The target is the antibiotic biosynthesis monooxygenase from Nocardioides bruguierae.

Target sequence: MTDTRPADAENVVLRGTLTAPDAQVATLVETHMPRHVELSLAEPGCLHFEVTPAAAPLTWELSERFVDTAAFRAHQARGAASEWATVSALLSEDFRITGLTD

Starting minibinder: SDEALEEMLSEFSDEEKKKLISFAKALFKSFFKKGMSEEDQELIFTKILERIYKAGYTKELVDILELFAKAKSSEEKAAAKRAFLELLKKVKKQ

Structure prediction before any mutation:
């Protein structure tokens, strides 16, 4: 039986912010985030991945969308194994995620 | 810039410090390929060690480094790397 639910009903959406603790780390984000965005957008299940400077200092707003939970978990695994993980470890995160089934 | 690293390692002998620093650098470099200058690598390394120290996870870091140092198979090395990534997640939640 083919599932007739709308495809976007399975989407995982992440919204939130990343904050650097100081200007040196913020410079690292500015230098290395573009590659992380590029690689994320190249993932098969990534539908949207946008990072923009926030009004607050040292802060970026994130807007992410993935086809389903498996795609989101694959994204997390790739990021965790990448050089980006070392920069990301220095950041404060304030995320809200919807659509997870696990 | 090295003050947090010296404090983190102050309780270890000079020989132990050298070994721990060497293993930490080796483990850390295993995550880098083309995308990062040596200057950036050193800055990230220093900031991560400072954050681990300030969060109170020095003992867990040392345990992970010893695991990495004695790993003989690729599976054992991968396990040490995963443990380090899990430590970073804990530190991030501080």
């Amino acid at each position: 039986m083919t599932d007739t639910r709308p495809a976007d009903a399975e989407n995982v959406v992440l919204r939130g912010t990343l904050t650097a603790p100081d200007a040196q780390v913020a410079t690292l984000v500015e230098t290395h985030m573009p590659r992380h965005v590029e690689l994320s957008l190249a993932e098969p299940g990534c539908l949207h991945f946008e990072v923009t400077p926030a009004a607050a200092p040292l802060t970026w707003e994130l807007s992410e969308r993935f086809v389903d939970t498996a795609a989101f978990r694959a994204h997390q695994a790739r990021g965790a194994a990448s050089e980006w993980a070392t920069v990301s470890a220095l950041l404060s995160e304030d995320f809200r995620i919807t659509g997870l089934t696990d | 810039s090295d003050e947090a690293l010296e404090e983190m390692l102050s309780e270890f002998s000079d020989e132990e410090k050298k070994k721990l620093i060497s293993f930490a650098k080796a483990l850390f470099k295993s995550f880098f390929k083309k995308g990062m200058s040596e200057e950036d690598q050193e800055l990230i390394f220093t900031k991560i060690l400072e954050r681990i120290y300030k969060a109170g996870y020095t003992k867990e870091l040392v345990d992970i480094l010893e695991l990495f140092a004695k790993a003989k198979s690729s599976e054992e090395k991968a396990a040490a790397k995963r443990a380090f990534l899990e430590l970073l997640k804990k530190v991030k939640k501080q």

Every structure and every effect on binding described here was computed, and none was measured.

The first candidate carried Ile44Met and Arg51Lys, and predicted affinity fell. Both sit on the binder's third helix. Ile44 lay against the target's Leu28 and Thr86, and the longer methionine also reached Val87. Arg51 had hydrogen-bonded to the backbone of the target's Ala89 and Leu90, whereas lysine held only Ala89. The binder's Phe32 also came away from the target's Thr86, and Met36 from Glu83, so the added reach may have unsettled neighboring packing. The starting design remained the running best.

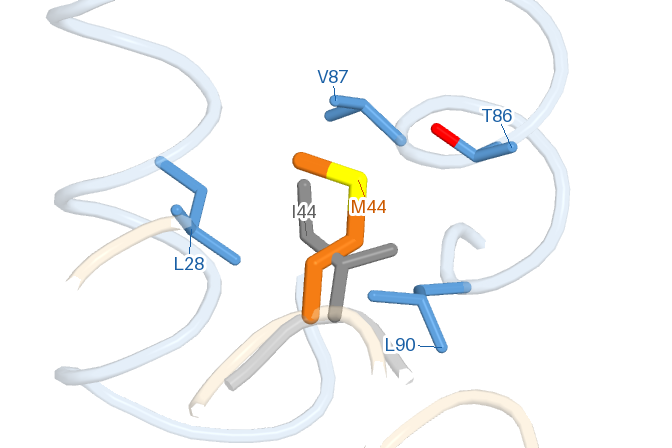
Ile44Met near the target's Leu28, Thr86 and Val87, with the old side chain in gray, the new one in orange and target residues in blue. The close-ups each come from a single predicted structure, whose polar contacts are dashed; some don't hold up in repeat predictions, and the text doesn't count them.

Ile48Thr with Lys92Val was predicted to be neutral and was not kept. The smaller, polar threonine gave up Ile48's packing on the target's Thr86 and only grazed Leu90. On the binder's fifth helix, valine lost Lys92's hydrogen bond to the target's Ser88 and salt bridge to Glu93, resting instead against Ala89 and Glu93. A new hydrogen bond from the binder's Arg51 to the target's Leu91 backbone may have compensated.

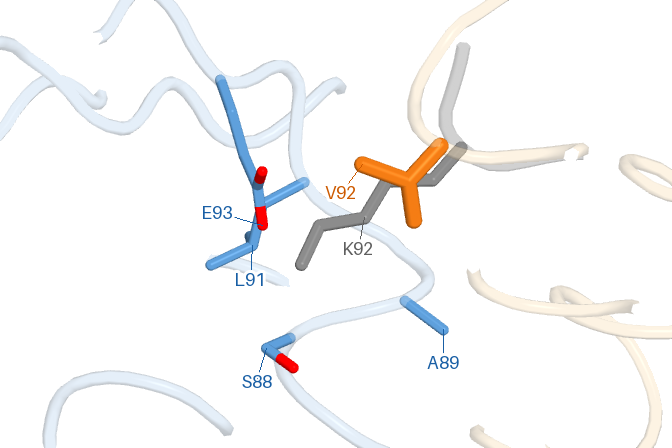
Lys92Val beside the target's Ser88, Ala89 and Glu93.

Leu43Ile and Lys92Arg together left predicted binding about the same, and the running best stood. On the third helix, isoleucine kept Leu43's contact with the target's Gln24 but lost Leu28. Arginine preserved the bonds to the target's Ser88 and Glu93, as one expects of another long cation, and added packing on Ser88 and Ala89. Small gains and losses may have canceled.

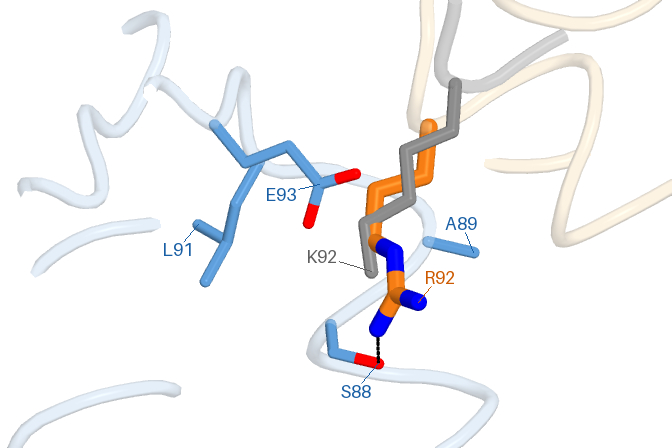
Lys92Arg with the target's Ser88, Ala89 and Glu93.

The next candidate combined Lys33Arg, Arg51Lys and Lys89Gln, and the calculation favored it. On the second helix, Lys33 had held the target's Glu83 only by a backbone hydrogen bond; arginine kept this, packed against the glutamate and formed a salt bridge with it. Lys51 bonded to the target's Ala89 backbone and lay on Leu90, while Gln89 brushed the target's Ala80, where lysine had made no lasting contact. The salt bridge is an attractive explanation, though nothing isolated it. All three mutations entered the running best.

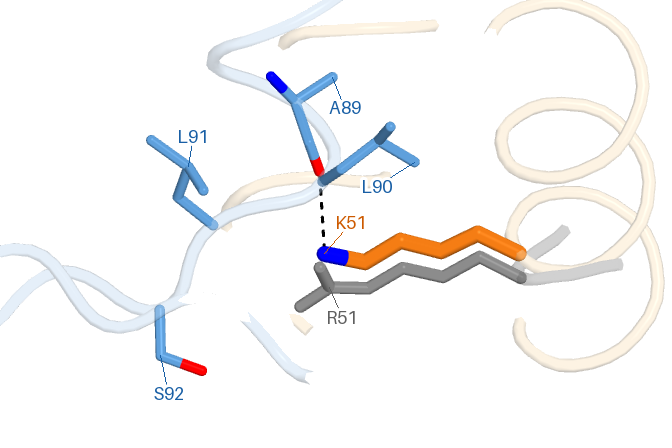
Arg51Lys next to the target's Ala89, Leu90 and Leu91.

For Phe12Met and Lys34Glu, the predicted effect was negligible, and neither was retained. Position 12 lies in a binder loop and position 34 on the second helix. Neither engaged the target consistently before or after, which probably explains why even a charge reversal went unnoticed.

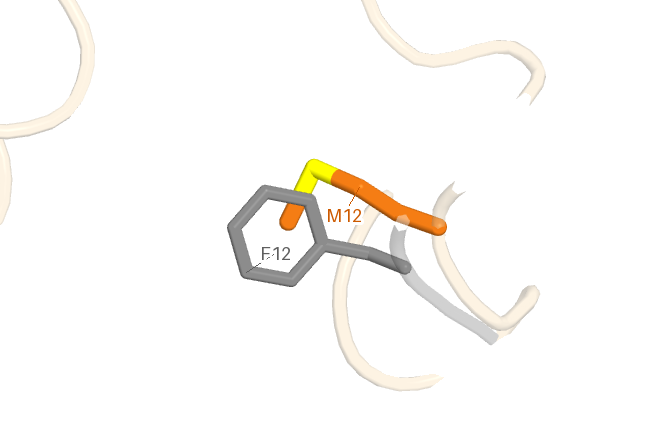
Phe12Met, with no target residue near enough to be drawn.

Lys47Thr with Leu88Val was predicted to be strongly deleterious and was discarded. From the third helix, Lys47 had formed a salt bridge with the target's Asp22 and lain across Val25 and Leu90; threonine reached only Leu90. On the fifth helix, valine kept Leu88's contact with the target's Ala89 but lost Thr86. The binder's Lys51 also lost its backbone hydrogen bond. Both replacements are short and beta-branched, so lost reach and poorer helix propensity could each have contributed.

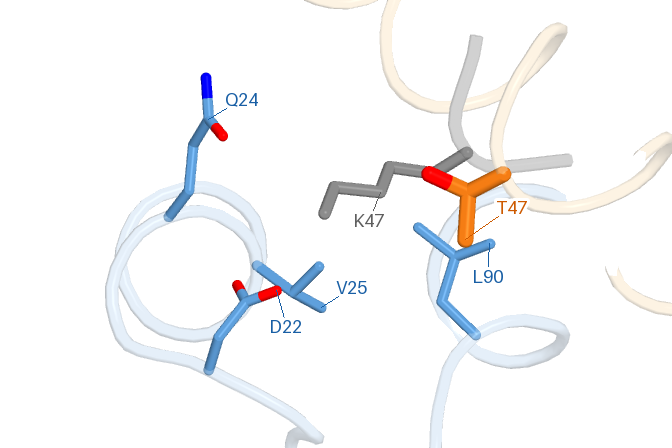
Lys47Thr facing the target's Asp22, Val25 and Leu90.

With Leu43Phe and Leu88Phe, predicted affinity fell sharply, and the running best was unchanged. Phe43 added the target's Val25 to leucine's partners, Gln24 and Leu28, while Phe88 still met Thr86 and Ala89. However, the binder's Asp40 lost its hydrogen bond to the target's His32, Ile44 left Val87, and Lys47 left Val25. I would infer that aromatic bulk pushed the third helix out of its seat.

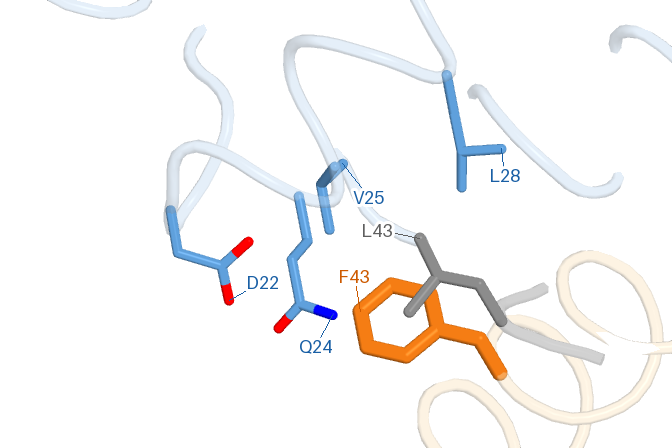
Leu43Phe among the target's Gln24, Val25 and Leu28.

Arg33His and Leu85Trp gave weaker predicted binding and were dropped. Histidine, shorter and mostly uncharged, kept the backbone hydrogen bond to the target's Glu83 but lost the packing and salt bridge. On the fifth helix, Leu85 had skimmed the target's Ala80, Ala81 and Ala85, and tryptophan settled on Ala80 alone. The binder's Ile44 again lost Val87. The missing ion pair is a plausible cause, but the bulky indole could share responsibility.

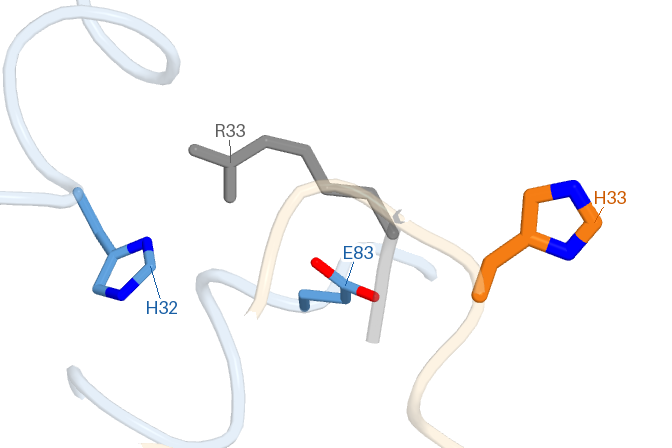
Arg33His near the target's His32 and Glu83.

Phe31Leu with Ile48Leu was predicted to be beneficial and became the running best. Leu31, on the second helix, was as marginal against the target's Glu83 and Thr86 as phenylalanine had been, and Leu48 covered Thr86 and Leu90 just as isoleucine had. The binder's Gln89 now sat properly against the target's Ala80. These contacts explain little, although leucine's preference for helices may have helped.

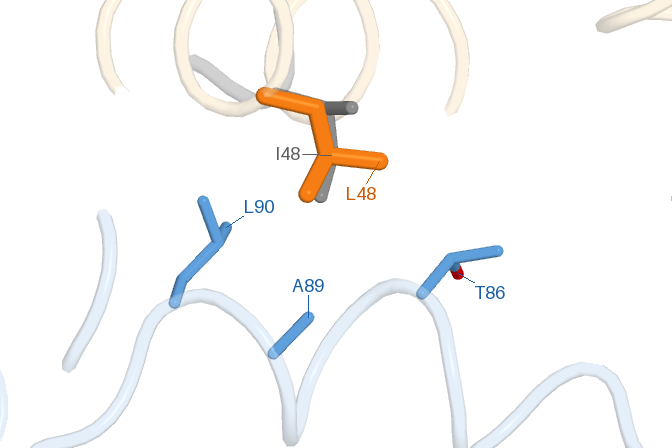
Ile48Leu beside the target's Thr86, Ala89 and Leu90.

The calculation was indifferent to Met36Ala with Val91Ser, so neither was carried forward. Met36, in the loop between the second and third helices, had rested on the target's His32 and Glu83, and alanine reached neither. The binder's position 91 stayed clear of the target, while Lys51 exchanged its hydrogen bond to the target's Ala89 for packing. Methionine's contacts apparently counted for little.

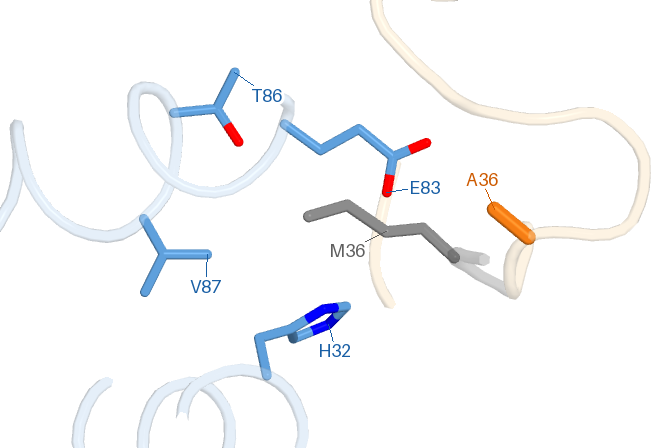
Met36Ala near the target's His32, Glu83 and Thr86.

Predicted affinity rose with Met36Val and Leu85Tyr, and both joined the running best. Valine kept the target's His32 but released Glu83. Where Leu85 had packed only on the target's Ala81, tyrosine spread over Ala81, Ser82 and Ala85, small residues that should leave room for a flat ring. The binder's Arg33 also regained its salt bridge to Glu83, though it now lay against the target's like-charged Arg35. Either mutation could have driven the gain.

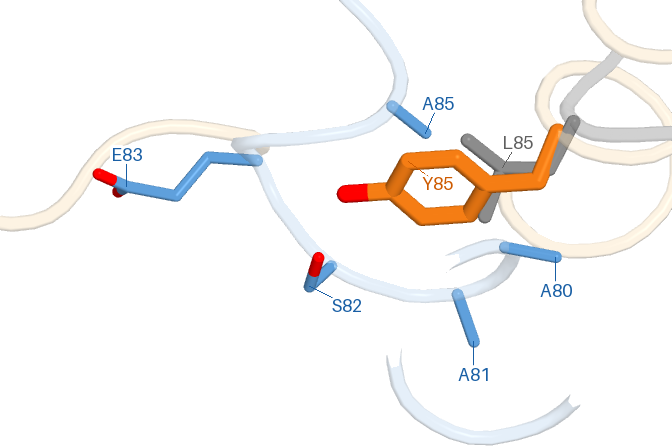
Leu85Tyr alongside the target's Ala81, Ser82 and Ala85.

Next came Phe45Val with Tyr85Leu, which the calculation disfavored, leaving the running best in place. Leucine retreated to the target's Ala81, giving up Ser82 and Ala85. Position 45, on the third helix, had no lasting target contact in either form, but shrinking a phenylalanine could have loosened the binder's own packing. The loss therefore cannot be assigned to position 85 alone.

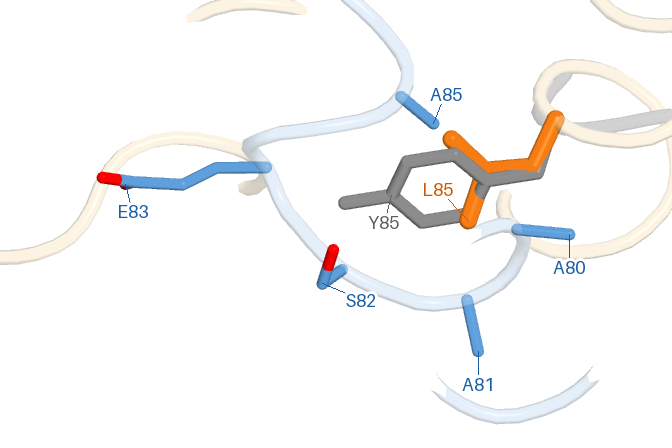
Tyr85Leu with the target's Ala81, Ser82 and Ala85.

Leu43Phe paired with Lys51Arg had a large negative predicted effect and was set aside. Arginine bonded to the backbone of the target's Leu90 as well as Ala89, but no longer packed on Leu90. Phe43 again gained the target's Val25, and again the binder's Asp40 lost His32 and Ile44 lost Val87. The same disruption with a different partner mutation suggests that position 43 has little room for a ring.

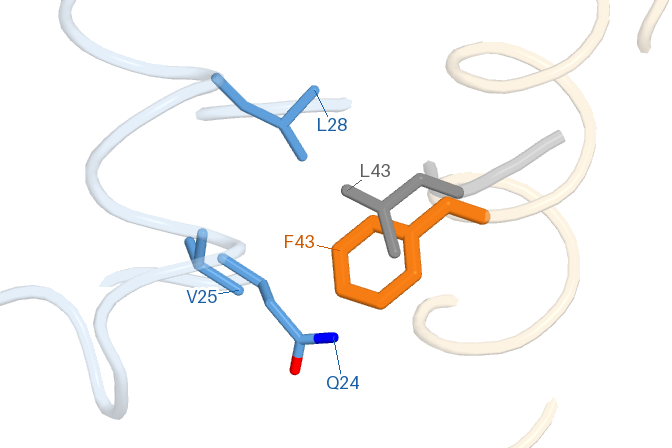
Leu43Phe against the target's Gln24, Val25 and Leu28.

Predicted binding was much weaker with Arg33Tyr and Lys51Arg, and neither was adopted. Tyrosine kept the packing on the target's Arg35 and Glu83 and the backbone hydrogen bond, but could not form the salt bridge. Arg51 held the target's Ala89 backbone without lysine's packing on Leu90, and the binder's Lys47 came away from Gln24. As with histidine, removing the charge at position 33 accompanied a loss, although the return to Arg51 may also have mattered.

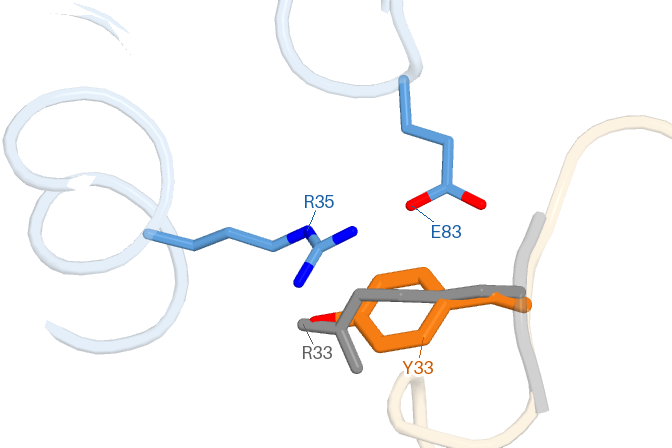
Arg33Tyr beside the target's Arg35 and Glu83.

Lys34Gly with Tyr85Leu was predicted to be neutral, and the running best stayed. Leucine once more held only the target's Ala81, and glycine came faintly into touch with Glu83, which lysine had not engaged. The binder's Val36 gained Glu83, while Arg33 stopped packing there and moved away from the target's like-charged Arg35. Either that rearrangement offset the missing ring, or tyrosine's advantage was modest.

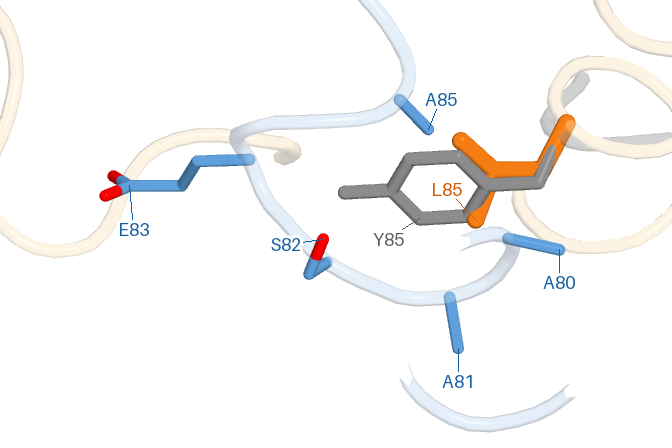
Tyr85Leu near the target's Ala80, Ala81, Ser82 and Ala85.

The combination of Ile44Val, Lys47Val and Lys92Glu was heavily disfavored by the calculation and was not kept. It could not be placed on the target reliably, so only the old contacts can be read. Ile44 had covered the target's Leu28, Thr86 and Val87; Lys47 had bonded to Asp22 and Gln24; and Lys92 had paired with Glu93. Shortening the third helix's side chains while setting an acid opposite Glu93 probably removed too much support at once.

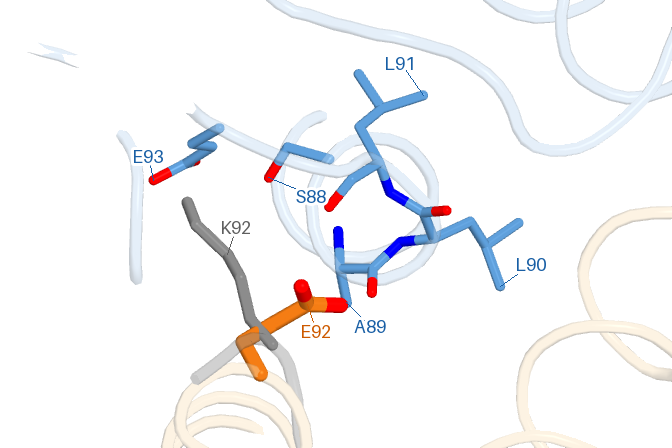
Lys92Glu, laid onto the earlier design's pose, beside the target's Ser88, Ala89 and Glu93.

For Gln41Ala with Lys47Leu, the predicted effect was positive, and the candidate became the running best. Position 41, on the third helix, had no steady contact before or after. Leu47 gave up the target's Asp22, Gln24 and Val25 and kept only Leu90, so the lysine's salt bridge was dispensable here. The second helix's contacts shifted: Leu31 and Lys34 packed on the target's Glu83, Lys34 bonded to the Ala81 backbone, and Phe32 lost Glu83 and Thr86. Thr47 had also touched only Leu90, so the difference may lie in leucine's greater hydrophobicity and helix propensity, or in the accompanying mutations.

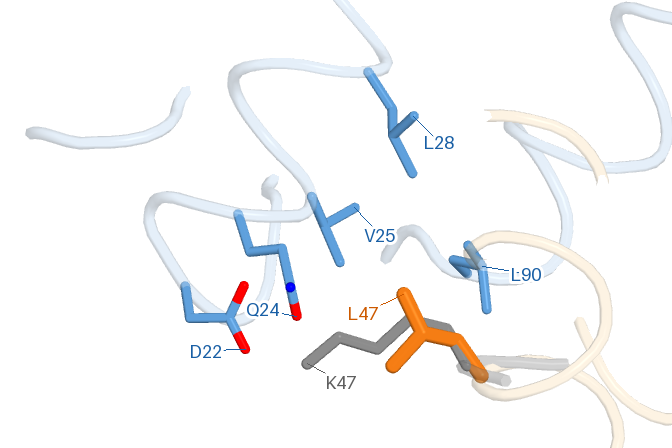
Lys47Leu with the target's Asp22, Gln24, Val25 and Leu90.

That candidate was the best overall, with a confidently modeled interface and much stronger predicted binding than the start. It carried Phe31Leu, Lys33Arg, Met36Val, Gln41Ala, Lys47Leu, Ile48Leu, Arg51Lys, Leu85Tyr and Lys89Gln.

Final sequence: SDEALEEMLSEFSDEEKKKLISFAKALFKSLFRKGVSEEDAELIFTLLLEKIYKAGYTKELVDILELFAKAKSSEEKAAAKRAFYELLQKVKKQ

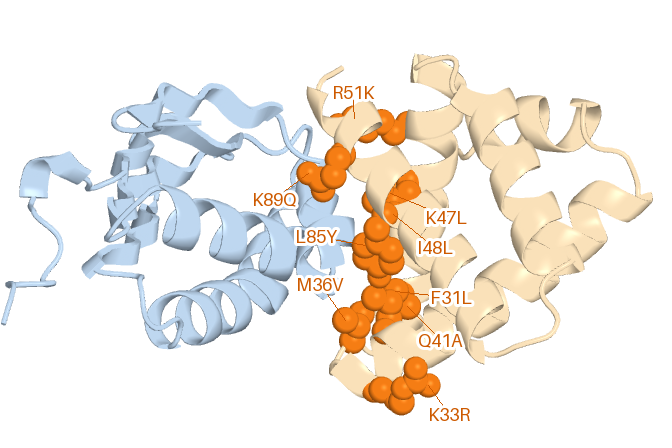
The final complex, with the target in pale blue, the binder in pale orange and side chains that differ from the start as orange spheres.

The predictions favored medium-sized aliphatic side chains along the binder's third helix: Leu43, Ile44, Leu47 and Leu48, covering the target's Gln24, Leu28, Thr86, Val87 and Leu90. Polar contacts flanked this patch, from the binder's Asp40 to His32 and from Lys51 to the Ala89 backbone. On the fifth helix, the preferred arrangement put Tyr85 over the target's Ala81 and Ala85, Leu88 on Thr86, Gln89 on Ala80 and a long cation at 92 beside Ser88 and Glu93, although valine there was tolerated. Leu31, Lys34 and Val36 gathered around the target's Glu83. Arginine at binder position 33 fared better than histidine or tyrosine, though it made no steady contact in the final model.

The calculations argued most consistently against phenylalanine at binder position 43 and short, beta-branched residues at 47, and more tentatively against arginine at 51, an acid at 92, or departures from Ile44 and Leu88. Because mutations always came in groups, each of these preferences remains an inference.